The target is phosphohistidine phosphatase from Brevibacterium.

Target sequence: MAGGYGESMPLLVLARHAHTIPAAEAGTDDVDRPLSDAGRAQARRMGEHLATYSPGVDTVIASSAVRTIATAEAVAAGIGIDPAAVVREPSLYNGWVDDWAEAMATIPADASGAVIVGHEPTVSAVVAHVTDGGASGQVPRFPPSSIAVFRLESWDALDAPGVAGAARPELIRHFKD

Starting minibinder sequence: MNLEEFLETDNGKVLKKDYPEAVKYILRLKEAGMSDEDLEYWVEVLQDSPGNFEKALKALEKK

Folding the sequences together gives this model.
Amino acid sequence: MAGGYGESMPLLVLARHAHTIPAAEAGTDDVDRPLSDAGRAQARRMGEHLATYSPGVDTVIASSAVRTIATAEAVAAGIGIDPAAVVREPSLYNGWVDDWAEAMATIPADASGAVIVGHEPTVSAVVAHVTDGGASGQVPRFPPSSIAVFRLESWDALDAPGVAGAARPELIRHFKD
Amino acid sequence: MNLEEFLETDNGKVLKKDYPEAVKYILRLKEAGMSDEDLEYWVEVLQDSPGNFEKALKALEKK
């Protein structure tokens, strides 16, 4: 049994990347749009916040866009993980709920926690999915840098969202620049 | 700036050209009475992640 019987509840964090430079200003393809200065500050604060959890995040997964990778690397640095260890998952760029479910299935069974950094409107749909299989519908607004934090009974809870009385997020917030 | 004025800016024109179905969807939300504040949020989302927005629309249409 990975993680041993009676292990503490794993931490799942679903995140929207931090604030970006608008397309007109960036002059790049969408996938290459960078974080703004405000976004870099938000991502640093996200990492500082996630570092306060114990047991905390030991797995960082991101969509392949520059903005999601940069957010994830700042988070990794803040929680003491080598930014090069960020798992880059291209299927989350222009993906949907099923692509996030597949990414979550790759979280190591013995992970203490994982953060997955992606894009709206998909990330808020995933929050609803984890909460109650999507039955309730909408989550609150999820501006850049937003996270939803879940303490799960086990990673197996992700196999049947909503069955065990809904894994409601204990926190939804975003970060100031 | 209202939605119609935004759609005539350089950014709005790019969105109309490249993501016409997403723009049509937001216009329908306006016609259905969505508040200006909520419309601003969805315009921000479209500008920030246009491909994910279109993926969401396709998922809704399959239902």
């Amino acid at each position: 049994m990975a993680g041993g019987y009676g292990e503490s509840m794993p931490l799942l964090v679903l995140a929207r990347h931090a604030h970006t430079i608008p397309a007109a200003e960036a002059g790049t393809d969408d996938v290459d749009r960078p974080l703004s200065d405000a976004g870099r500050a938000q991502a640093r604060r996200m990492g500082e916040h996630l570092a306060t959890y114990s047991p905390g995040v030991d797995t960082v997964i991101a969509s392949s866009a520059v903005r999601t990778i940069a957010t994830a690397e700042a988070v990794a640095a803040g929680i003491g993980i080598d930014p090069a260890a960020v798992v880059r998952e291209p299927s989350l760029y222009n993906g949907w709920v099923d692509d996030w479910a597949e990414a979550m299935a790759t979280i190591p069974a013995d992970a203490s926690g994982a953060v997955i950094v992606g894009h709206e409107p998909t990330v808020s749909a995933v929050v609803a999915h984890v909460t109650d299989g999507g039955a309730s519908g909408q989550v609150p607004r999820f501006p850049p840098s937003s996270i939803a934090v879940f303490r799960l009974e086990s990673w197996d809870a992700l196999d049947a969202p909503g069955v065990a009385g809904a894994a409601r997020p204990e926190l939804i917030r975003h970060f100031k620049d | 700036m209202n939605l119609e004025e935004f759609l005539e800016t350089d950014n709005g024109k790019v969105l109309k050209k490249d993501y016409p179905e997403a723009v049509k969807y937001i216009l329908r939300l306006k016609e259905a009475g969505m508040s200006d504040e909520d419309l601003e949020y969805w315009v921000e989302v479209l500008q920030d992640s246009p491909g994910n927005f279109e993926k969401a629309l396709k998922a809704l249409e399959k239902k």

All structures and outcomes are computed predictions, and none has been confirmed by experiment.

The first mutant combines D48I and N52D. Binder D48 forms salt bridges with target R16 and R33, while binder N52 hydrogen-bonds to target N94, G95 and T122. With these substitutions, the binder is predicted to bind far less tightly than the starting design, which remains the reference. No reliable pose emerges, possibly because two polar networks are disturbed together.

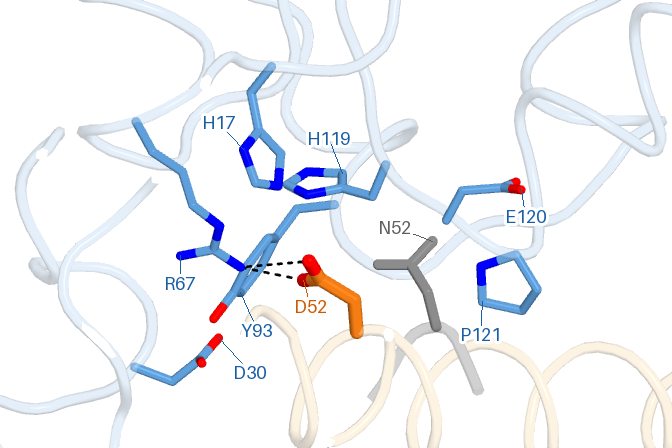
N52D near target R67, H119 and E120, with the old side chain gray, the new one orange and target residues blue. Throughout, dashed lines are the polar contacts of just the one model drawn; some don't hold up in repeat predictions, and the text doesn't count them.

The next mutant carries N11I, at a residue grazing target A24, and E44Y, at one paired with target R16. Predicted binding is greatly diminished. The binder has no dependable placement; losing an acid beside an arginine may contribute.

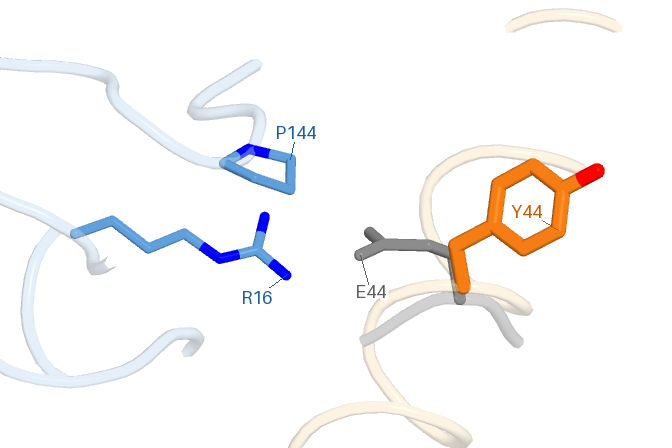
E44Y beside target R16 and P144.

F53I and A56I alter binder helix 5, where F53 brushes target P121 and A56 rests against target W96. Introduced into the reference, they produce a large loss in predicted binding. I53 has no steady contact, I56 meets target P121 instead of W96, and backbone hydrogen bonds to target R67 and N94 disappear, suggesting a displaced helix.

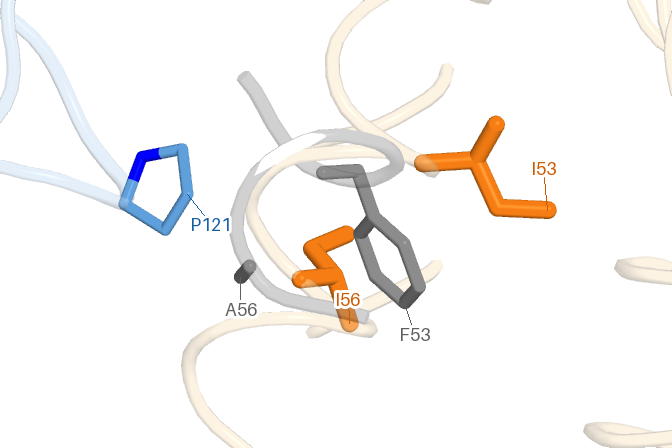
A56I and F53I near target P121, with the old binder laid onto the new pose.

E37Y and E44M replace glutamates that pair with target R141 and R16, respectively. They leave the binder's modelled hold much looser than that of the reference. Y37 still lies against target R141 and M44 only grazes it. Neither can form a salt bridge, which probably matters on this arginine-rich surface.

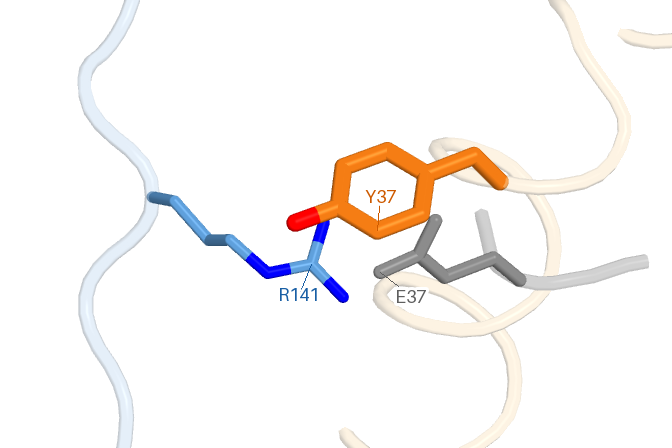
E37Y beside target R141.

D48T changes the partner of target R16 and R33, and S49Y a loop serine lightly touching target H17, R67, H119 and E120. With both, the binder is expected to bind far less tightly. No trustworthy pose results; tyrosine may be too large for this pocket, and threonine lacks the aspartate's charge.

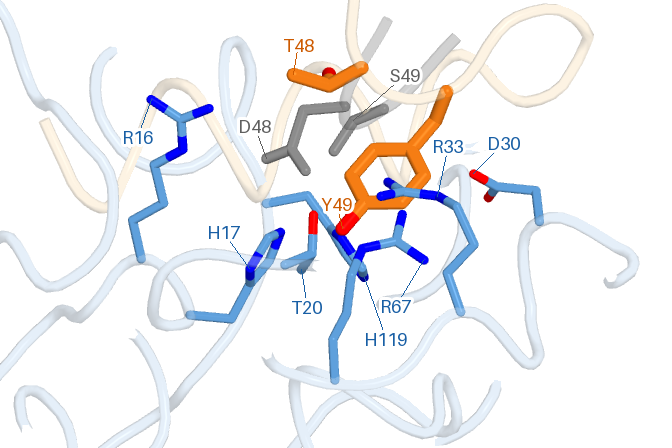
D48T and S49Y laid onto the earlier pose, near target R16, H17, R33 and R67.

Another mutant pairs E44D, shortening the partner of target R16, with S49D at the same loosely engaged serine. Predicted binding is enhanced, and this mutant becomes the reference. D49 forms salt bridges with target R16 and R67 and hydrogen-bonds to target H17, H119 and the E120 backbone. D44 has no steady contact here, and binder E37 loses target R141, so a carboxylate in the basic pocket is the likely source of the gain.

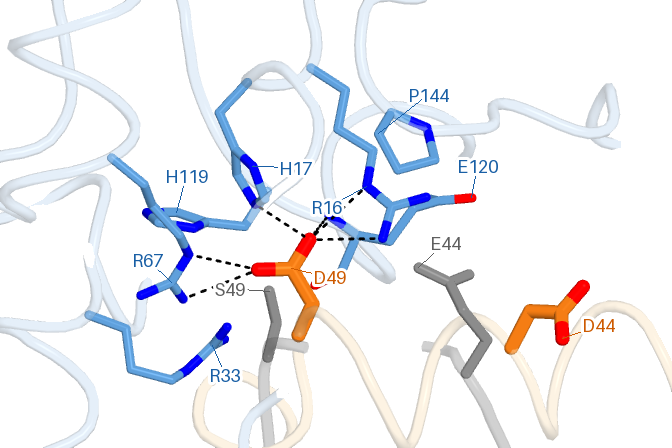
S49D and E44D among target R16, H17, R67 and H119.

L3I changes a residue with no steady target contact, while D49S reverts the aspartate bridging target R16 and R67. In the reference, they produce a loss in computed binding. S49 hydrogen-bonds to target R67 and H119 but makes no salt bridges, supporting a role for the negative charge.

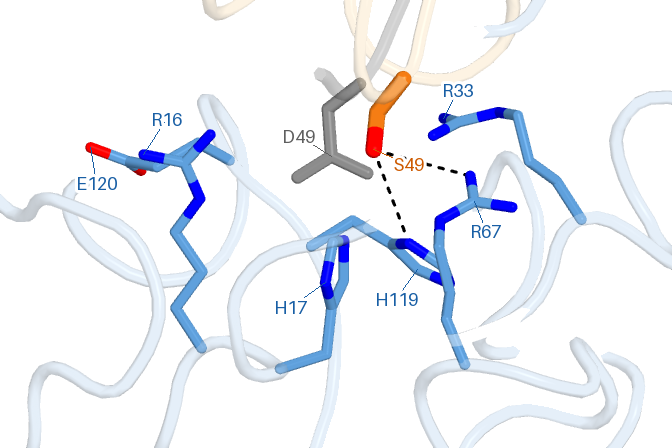
D49S among target R16, R67 and H119.

K55I replaces a lysine contacting target G95, W96 and D99, and A56R an alanine against target W96 and P121. The pair leaves the predicted hold looser. R56 keeps the alanine's partners, whereas I55 loses steady contact, including the salt bridge to target D99, which may explain the decline.

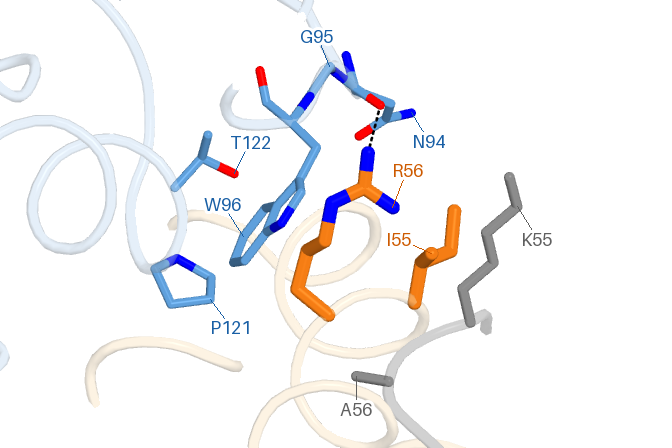
K55I and A56R near target G95, W96 and P121, with the old binder laid onto the new pose.

Y19R alters a tyrosine lying against target D30, and D48P an aspartate now hydrogen-bonded to target T20 and, through its backbone, R33. With these substitutions, the binder is predicted to bind far less tightly. Its placement becomes uncertain, perhaps because proline distorts the helix end just before binder D49.

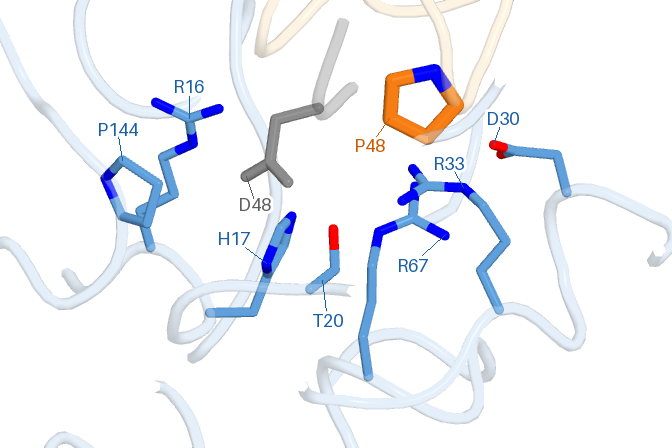
D48P laid onto the earlier pose, near target T20, R33 and R67.

The following mutant carries Y41F and F53D. Binder Y41 hydrogen-bonds to target E120 and the F142 backbone, and binder F53 sits against target P121. Modelled binding is greatly diminished. F41 touches target E120 and R141 without either hydrogen bond, and D53 only skims the surface. The missing hydroxyl and the lost nonpolar packing are both plausible causes.

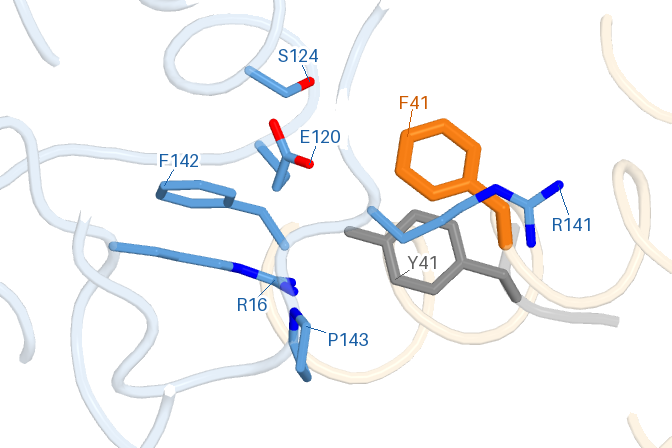
Y41F near target E120, R141 and F142.

D48Q changes the residue bonded to target T20 and R33, and A59H an alanine against target W96. Introduced into the reference, they produce a gain in predicted binding, and both are carried forward. Q48 fits against target H19, T20 and P144, bonds to the T20 backbone, and uses its own backbone to bond to target R33 and R67. H59 stays on target W96. The glutamine's reach may help, as may the histidine's larger surface, but their effects are not separated.

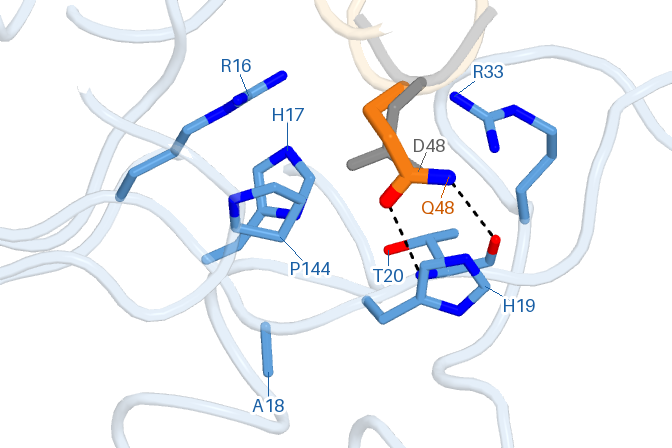
D48Q near target H19, T20, R33 and P144.

W42Y replaces a tryptophan on target P121, and N52L an asparagine hydrogen-bonded to target R67, N94 and H119. They leave the computed hold looser than that of the new reference. Y42 has no steady contact, and L52 lies against target Y93 and H119 without those bonds. New contacts with target A23 and R141 elsewhere apparently do not compensate.

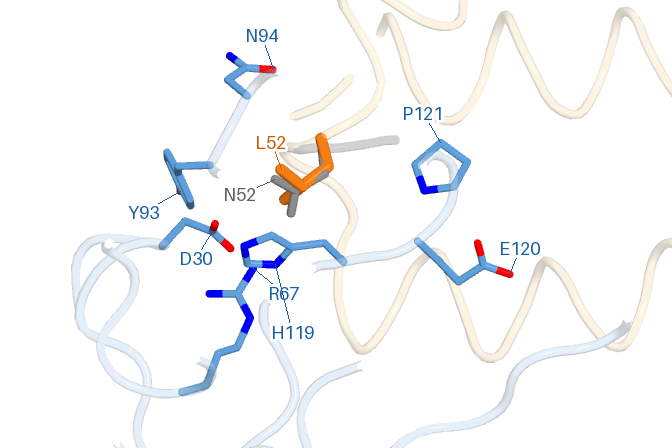
N52L near target R67, Y93, N94 and H119.

Y41R changes the tyrosine bonded to target E120 and F142, and D49Y the aspartate between target R16 and R67. With both, the binder is expected to bind far less tightly. No reliable pose is found. R41 may be repelled by target R141, and Y49 probably crowds the pocket while removing its matching charge.

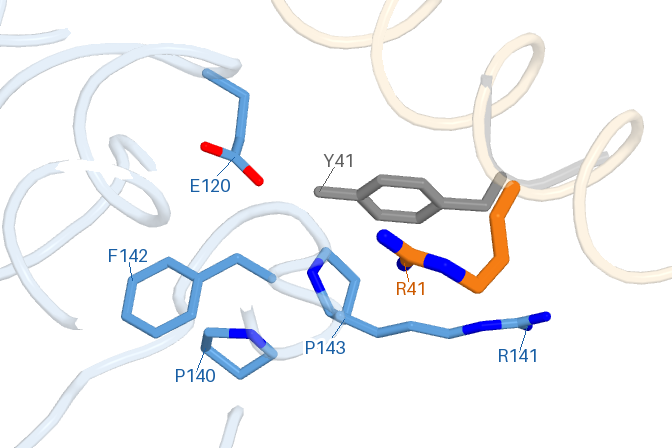
Y41R laid onto the earlier pose, near target E120, R141 and F142.

A further mutant combines Q48H and D49K, at residues engaging target H19, T20 and P144 and the basic pocket, respectively. Predicted binding is sharply diminished. The binder adopts a different pose, with K49 against target N94 and H48 just reaching it, consistent with the pocket's arginines repelling lysine.

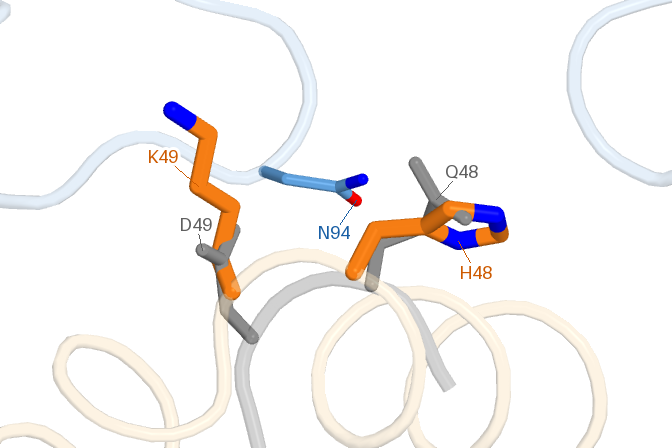
Q48H and D49K near target N94, with the old binder laid onto the new pose.

L15R alters a leucine grazing target A23, and A56L the alanine on target W96 and P121. Placed in the reference, they produce a large loss in modelled binding. R15 pairs with target D30 but also approaches the like-charged target R33, a possible penalty. L56 retains both partners, although its bulk may be unfavorable.

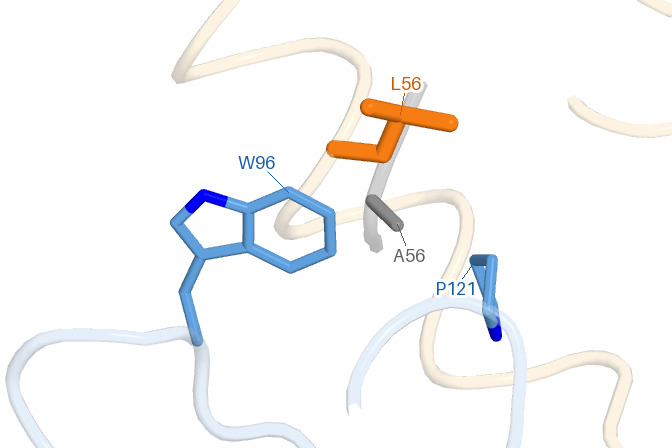
A56L beside target W96 and P121.

V14R replaces a valine against target A24, and G51P a glycine lightly touching target D30 and N94. They leave the predicted hold much looser. R14 bonds to the target A24 backbone and P51 meets target D30, while the reference's salt bridge between binder D44 and target R16 is lost. The contacts do not clearly explain so large a drop.

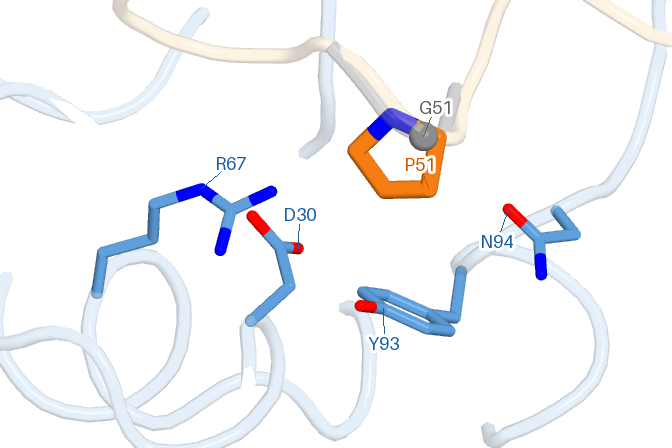
G51P near target D30 and N94.

The best design carries E44D, D48Q, S49D and A59H, has a confidently modelled interface, and is predicted to bind far better than the starting design.

Final sequence: MNLEEFLETDNGKVLKKDYPEAVKYILRLKEAGMSDEDLEYWVDVLQQDPGNFEKALKHLEKK

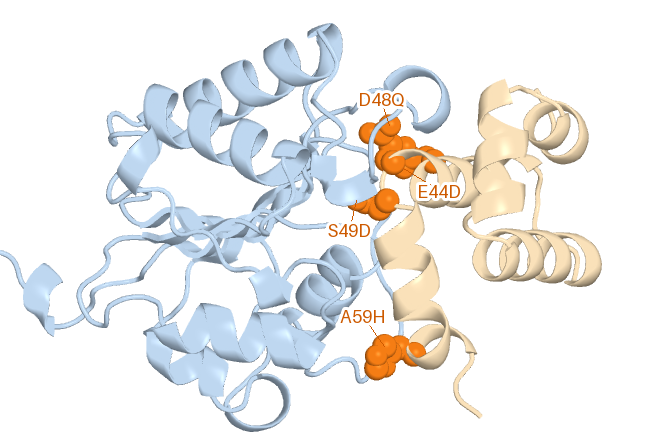
The final complex, with the target pale blue, the binder pale orange and side chains that differ from the start as orange spheres.

The predictions chiefly favor an aspartate at binder position 49, in the pocket formed by target R16, H17, R67 and H119. Around it they favor neutral hydrogen-bonding side chains, glutamine at 48 and asparagine at 52, with acids at 38 and 44 facing target R141 and R16. Tyrosine at binder position 41 supplies both packing and hydrogen bonds. Target P121 and W96 are covered by binder W42, F53, A56 and H59, with binder K55 alongside.

The predictions disfavor bulky or positive residues at binder position 49, larger residues at 56, proline at 48 or 51, and positive charge near the target's arginines. Because every mutant carries two substitutions, these preferences for single positions remain inferences.